# Side-chain edits in a minibinder against interleukin-1

The surface of interleukin-1 covered by the binder consisted mostly of loops. It took in the target's N-terminal segment and a stretch near a short helix, where charged side chains lay beside a threonine and a tyrosine. The binder was a helical protein of 88 residues.

Target sequence: MEQHQLLRYPSHHLIRDSQQMVWILKGKSLIAVPFSDNVRPVSLAIIACRDTEFYSEGKGTPFYLGIKDQNLCLCCTEIQGIPTLQLQERNIMDLYWETKGQESFLFFSSEEGSTFVFQSVSCPGWFIATSSVVGQPVTLTKERGTTENTNFYLDGEN

Starting binder: QSLIEFAKDIMLDSQKEKVRKADDEELEEIAEKFYYWLKAEGLAEEFMKNLIGEEEYRRLEAAGATKEMIAKVKEFLKKLREELRAEQ

All structures and effects on binding described here were computed, and none was measured. Each mutant was made from and compared with the baseline, the best design up to that point.

## Leucine in place of Lys33

Leucine in place of Lys33 was predicted to make the binder far less potent at binding the target. Lys33, in the binder's third helix, had rested against the target's Glu53 and formed a salt bridge with it. Leucine keeps a hydrocarbon surface but has no charge, which probably suited this acidic neighbour poorly. No reliable complex emerged, and lysine stayed.

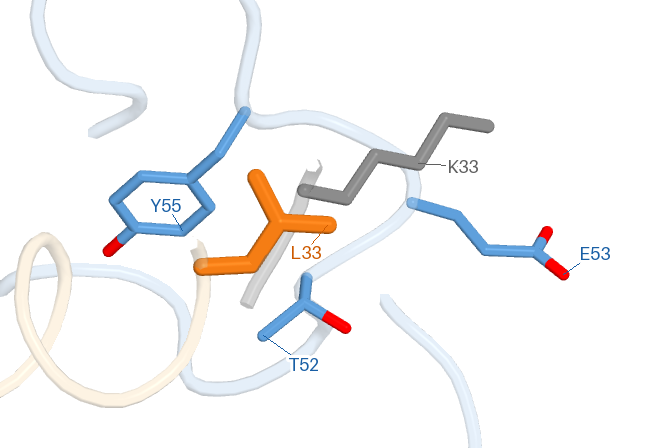
Leucine in place of Lys33 near target Thr52, Glu53 and Tyr55, with the old side chain gray, the new one orange and target residues blue. These views use one predicted model apiece and draw its polar contacts as dashes; the text goes by what most predictions agree on, which may be fewer bonds.

## Histidine in place of Trp37

With histidine in place of Trp37, the binder was expected to hold the target more tightly than the baseline did. Both rings, projecting from the third helix, met the target's Thr52 and Tyr55, but histidine exchanged contact with Leu6 for contact with Arg50. The binder's Asp9 and Glu41 gained backbone hydrogen bonds, while its Lys33 traded the salt bridge for a hydrogen bond to the backbone of target Tyr55. The smaller, more polar ring may have let the binder settle differently. This mutant became the baseline.

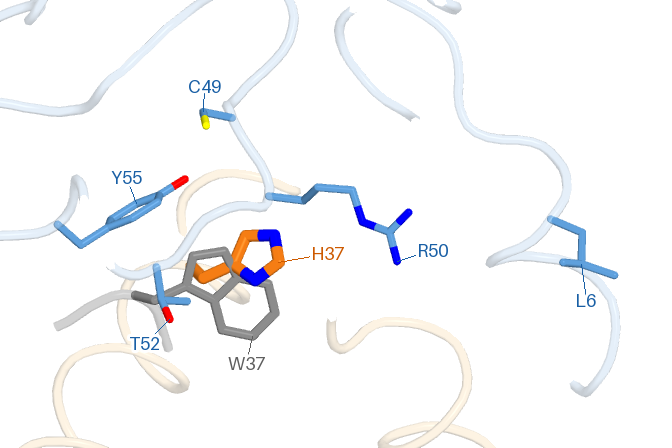
Histidine in place of Trp37, with target Leu6, Arg50, Thr52 and Tyr55.

## Tryptophan in place of Tyr36, phenylalanine in place of Leu43

The mutant with tryptophan in place of Tyr36 and phenylalanine in place of Leu43 was classed as raising predicted affinity. Position 36, in the third helix, only grazed the target's Tyr55 with either ring, and position 43, in the fourth, lay against Arg8 with either side chain. Target Arg8 gained a salt bridge with the binder's Asp9 and lost contact with Glu41. These shifts did not reveal which edit helped, and both were carried forward.

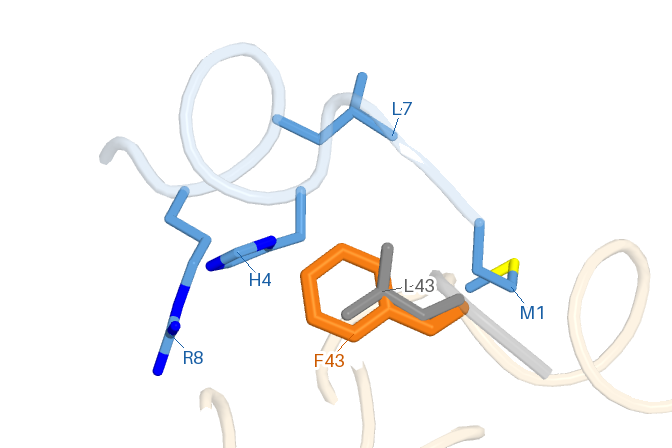
Phenylalanine in place of Leu43, with target Met1, His4, Leu7 and Arg8.

## Aspartate in place of His37

Aspartate in place of His37 left the binder far weaker than the baseline in the calculation. Histidine had fitted against the target's Arg50, Thr52 and Tyr55, whereas the mutant could not be placed with confidence. Aspartate offers no ring face, and its charge is costly to shield from water, which may have outweighed any attraction to the arginine. Histidine was retained.

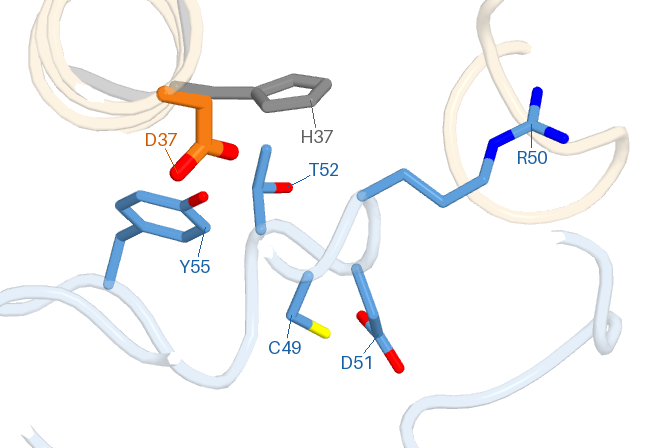
Aspartate in place of His37, laid onto the earlier design's pose beside target Arg50, Thr52 and Tyr55.

## Leucine in place of Lys8, glutamate in place of Gln15

After leucine was put in place of Lys8 and glutamate in place of Gln15, the modelled grip on the target tightened. Position 8, in the binder's first helix, made no lasting target contact either way. In the second helix, Glu15 kept glutamine's packing and hydrogen bond with the target's Thr52 and added a bond to its backbone. A carboxylate is a good acceptor, which may have offset the like charge of nearby target Asp51. The edits were not tested separately, and both entered the baseline.

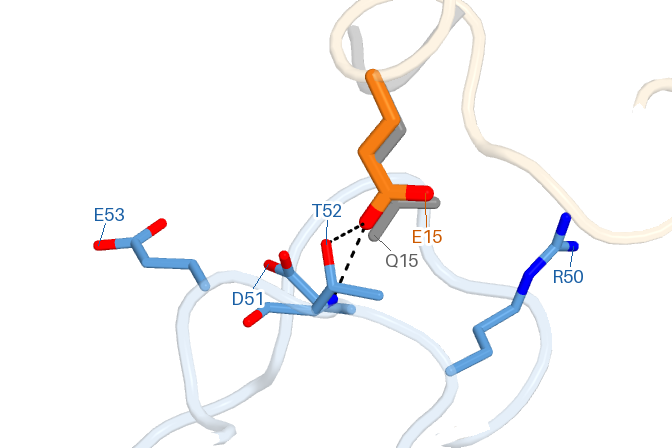
Glutamate in place of Gln15, with target Arg50, Asp51, Thr52 and Glu53.

## Phenylalanine in place of Ile10

The mutant with phenylalanine in place of Ile10 fell among those that reduced predicted affinity. This first-helix position still touched the target's Arg8, and its backbone now bonded to Arg8 as well as Arg50. The binder's Phe6 moved from target His4 to Leu6. The contacts offered no clear reason for the decline, and isoleucine was kept.

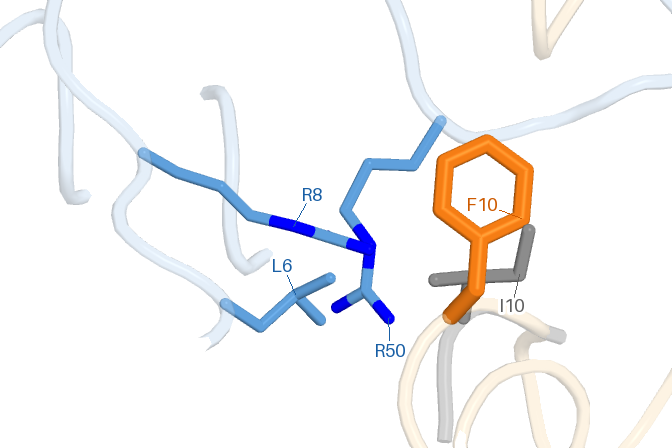
Phenylalanine in place of Ile10, with target Leu6, Arg8 and Arg50.

## Glutamate in place of Asp9

Glutamate in place of Asp9 was expected to lower the binder's potency relative to the baseline. Aspartate, in the first helix, had hydrogen-bonded to the target's Gln5; glutamate leaned on Leu6 instead. The binder's Phe6 and Phe43 also left target His4. Although the charge was unchanged, the extra methylene may have disturbed the fit along the target's N-terminal segment. Aspartate remained.

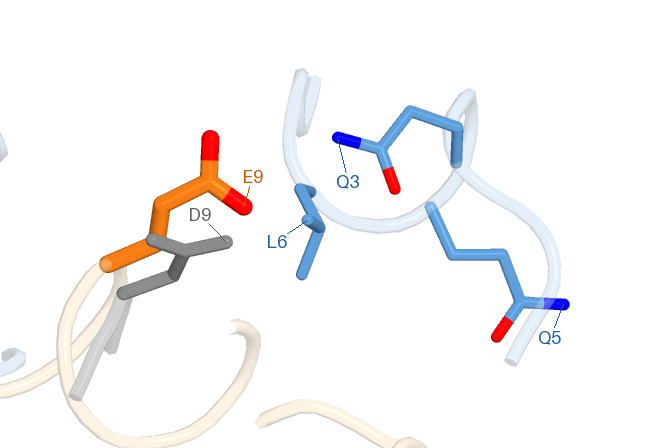
Glutamate in place of Asp9, with target Gln3, Gln5 and Leu6.

## Proline in place of Leu12 and of Gly42

With proline in place of both Leu12 and Gly42, the predicted hold on the target was far looser. Both positions lay in binder loops. Leu12 had nestled against the target's Arg50, Asp51 and Thr99, while Gly42 had no consistent partner. Proline restricts the backbone and removes its amide hydrogen, so either edit could have distorted a turn. The mutant gave no trustworthy pose and was dropped.

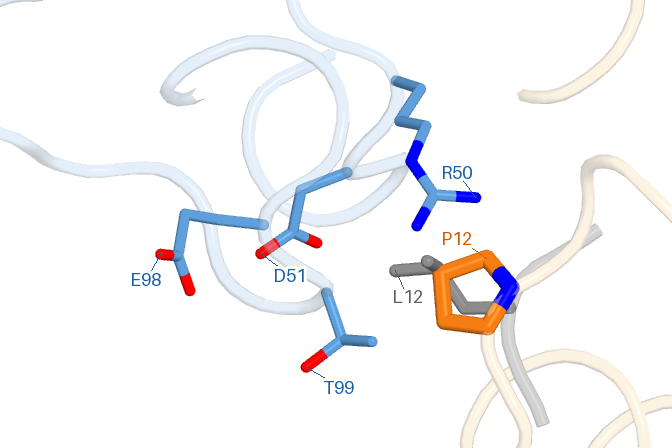
Proline in place of Leu12, with target Arg50, Asp51, Glu98 and Thr99.

## Tyrosine in place of Glu41

Tyrosine in place of Glu41 was classed as sharply reducing computed affinity. Glu41, in the third helix, had touched and hydrogen-bonded to the target's Tyr96, and in the starting design it had paired with Arg8. A bulky neutral ring probably could not fill these polar roles, though no dependable complex was available to show this. Glutamate stayed.

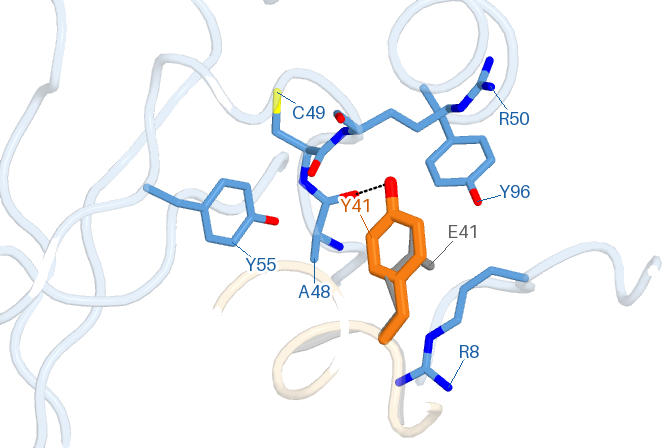
Tyrosine in place of Glu41, with target Arg8, Arg50, Tyr55 and Tyr96.

## Leucine in place of Phe43, glycine in place of Glu46

Leucine in place of Phe43, together with glycine in place of Glu46, was predicted to make the binder less potent. Both sat in the fourth helix. Position 43 shifted from the target's His4 to Arg8, and glycine gave up glutamate's packing on Met1 and His4 and its hydrogen bond to His4. The binder's Phe6 lost those partners too. Release of the target's N-terminus was a plausible cause, and glycine can also destabilize a helix. Neither edit was adopted.

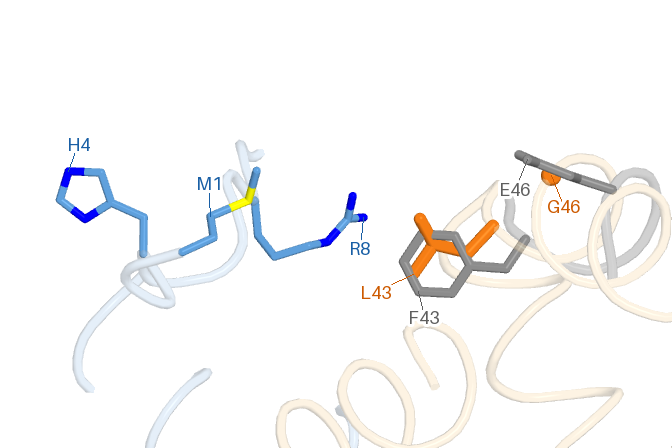
Leucine in place of Phe43 and glycine in place of Glu46, with target Met1, His4 and Arg8.

## Serine in place of Phe43

With serine in place of Phe43, the binder was modelled as holding on far more loosely than the baseline. The ring had lain against the target's His4, but serine only brushed Leu6 and Leu7. Farther away, the binder's His37 lost its packing on target Thr52. This single edit suggested that position 43 needed hydrophobic bulk, which phenylalanine and leucine both supply. Phenylalanine was retained.

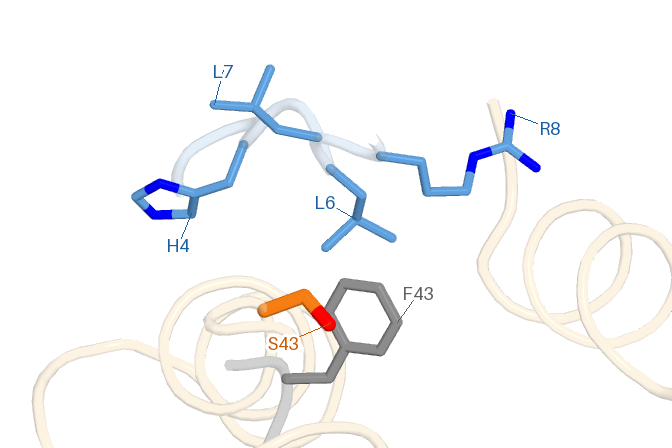
Serine in place of Phe43, with target His4, Leu6, Leu7 and Arg8.

## Phenylalanine in place of Ile30

The mutant with phenylalanine in place of Ile30 counted as enhancing predicted affinity. Isoleucine, in the third helix, had made no persistent target contact, whereas the longer aromatic side chain reached the target's Thr52. The binder's Asp9 and Met11 gained backbone hydrogen bonds to target Arg8 and Arg50, respectively, although some packing was lost elsewhere. The ring probably helped to enclose the threonine, and this mutant became the baseline.

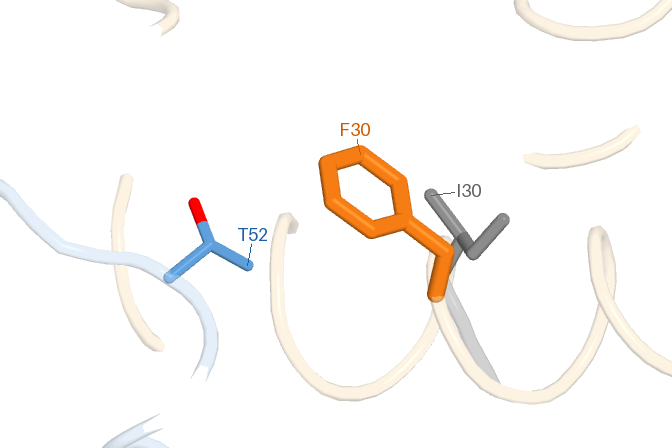
Phenylalanine in place of Ile30, with target Thr52.

## Phenylalanine in place of Glu15

Phenylalanine in place of Glu15 made the binder far less potent in the prediction. The ring still touched the target's Thr52 and removed the like charge beside Asp51, but it could not reproduce glutamate's hydrogen bonds. Backbone bonds from binder residues 9 to 11 also disappeared. Hydrogen bonding to Thr52, which glutamine had provided too, appeared to matter more than relief of the repulsion. Glutamate was kept.

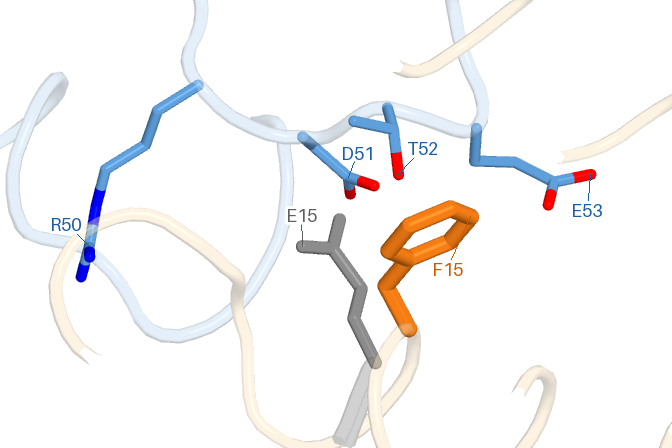
Phenylalanine in place of Glu15, with target Arg50, Asp51, Thr52 and Glu53.

## Tryptophan in place of His37, valine in place of Ala40

Once tryptophan stood in place of His37 and valine in place of Ala40, the computed hold was far weaker. Tryptophan covered the target's Arg50, Thr52 and Tyr55 but lacked the hydrogen bonds that histidine now made to Thr52 and the Arg50 backbone. Valine, a helical turn away, kept contact with target Tyr55 and added Thr61. The result agreed with the earlier preference for histidine, although valine may have shared the cost. The baseline stood.

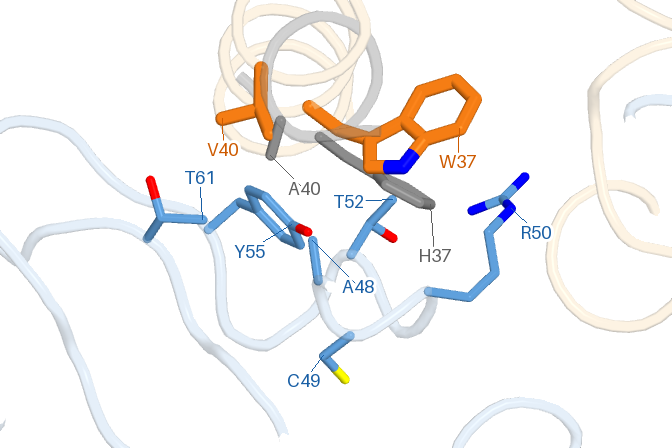
Tryptophan in place of His37 and valine in place of Ala40, with target Arg50, Thr52, Tyr55 and Thr61.

## Aspartate in place of Phe6, threonine in place of Asp9

The mutant with aspartate in place of Phe6 and threonine in place of Asp9 was classed as lowering expected affinity. In the first helix, Phe6 had packed against the target's Leu6, which aspartate scarcely reached. Thr9 picked up contact with that leucine and preserved the backbone bond to target Arg8. Exchanging a ring for a charge beside a hydrophobic residue may have been costly, but the edits could not be disentangled. Both were discarded.

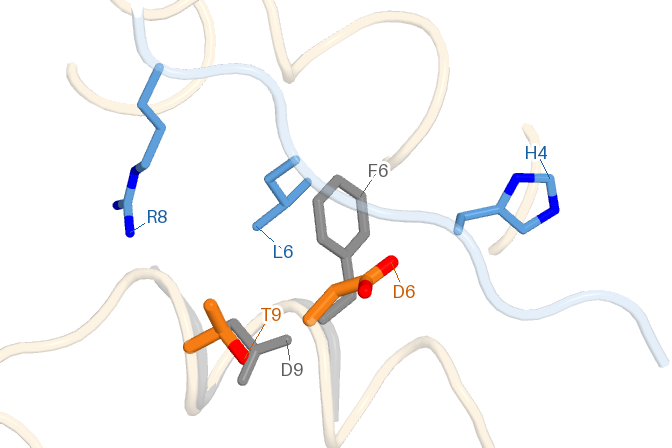
Aspartate in place of Phe6 and threonine in place of Asp9, with target His4, Leu6 and Arg8.

## Threonine in place of Ile10, phenylalanine in place of Leu12

Threonine in place of Ile10, with phenylalanine in place of Leu12, was predicted to leave the binder far less potent. Phe12 kept leucine's partners and extended to the target's Glu98 and Lys100. However, position 10 lost its backbone bond to target Arg8, and the binder's Asp9 and Met11 lost their backbone bonds as well. Broader packing apparently did not compensate, and either edit could have displaced the segment. Neither was kept.

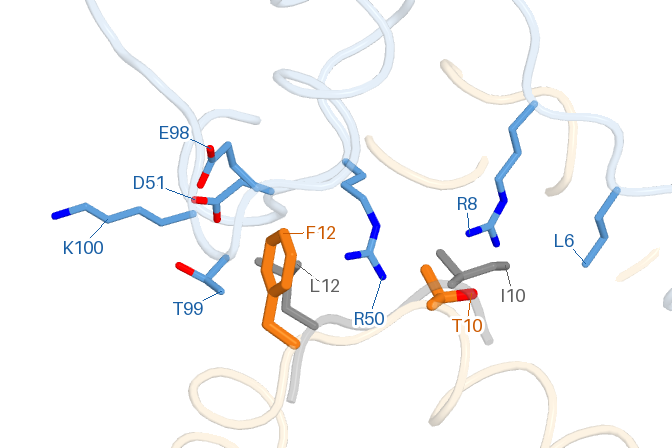
Threonine in place of Ile10 and phenylalanine in place of Leu12, with target Arg8, Arg50, Glu98 and Lys100.

## The resulting design

The best design overall carried Leu8, Glu15, Phe30, Trp36, His37 and Phe43. Its modelled interface was confident, and its predicted binding was far better than that of the starting binder.

Final binder: QSLIEFALDIMLDSEKEKVRKADDEELEEFAEKFYWHLKAEGFAEEFMKNLIGEEEYRRLEAAGATKEMIAKVKEFLKKLREELRAEQ

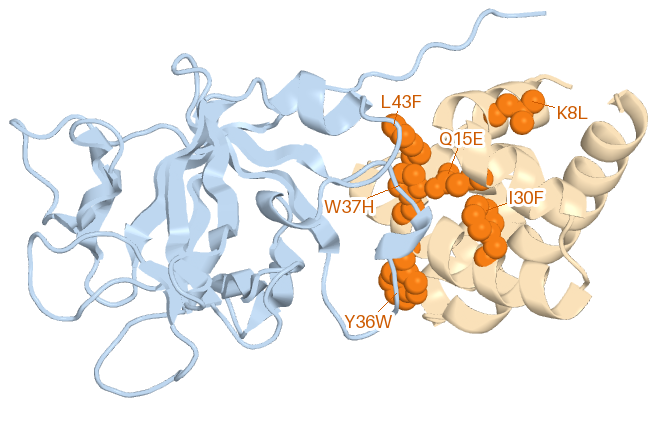
The final complex, with the target pale blue, the binder pale orange and side chains that differ from the start as orange spheres.

## What the predictions favored

The predictions favored a binder that surrounded the target's Thr52 with both hydrogen bonds and packing. This meant a polar acceptor at position 15, phenylalanine at 30, and histidine at 37, whose compact ring also met target Arg50 and Tyr55. They favored lysine at 33 near target Glu53, and glutamate at 41 beside target Arg8 and Tyr96.

Along the target's N-terminal segment, the preference was for a large hydrophobic side chain at 43 and aspartate over glutamate at 9. Binder residues 9 to 11 offered backbone hydrogen bonds to target Arg8 and Arg50, with isoleucine preferred at 10. Support for Phe6, Leu12, Ala40 and Glu46 came only from paired edits, as did that for Leu8 and Trp36.

The changes to avoid were hydrophobic or aromatic replacements at 15, 33 and 41, aspartate at 37, serine at 43, and the pair of loop prolines. Added bulk improved predicted binding at position 30, which had not reached the target before, but fared poorly where it replaced a hydrogen-bonding side chain at 15 or 41.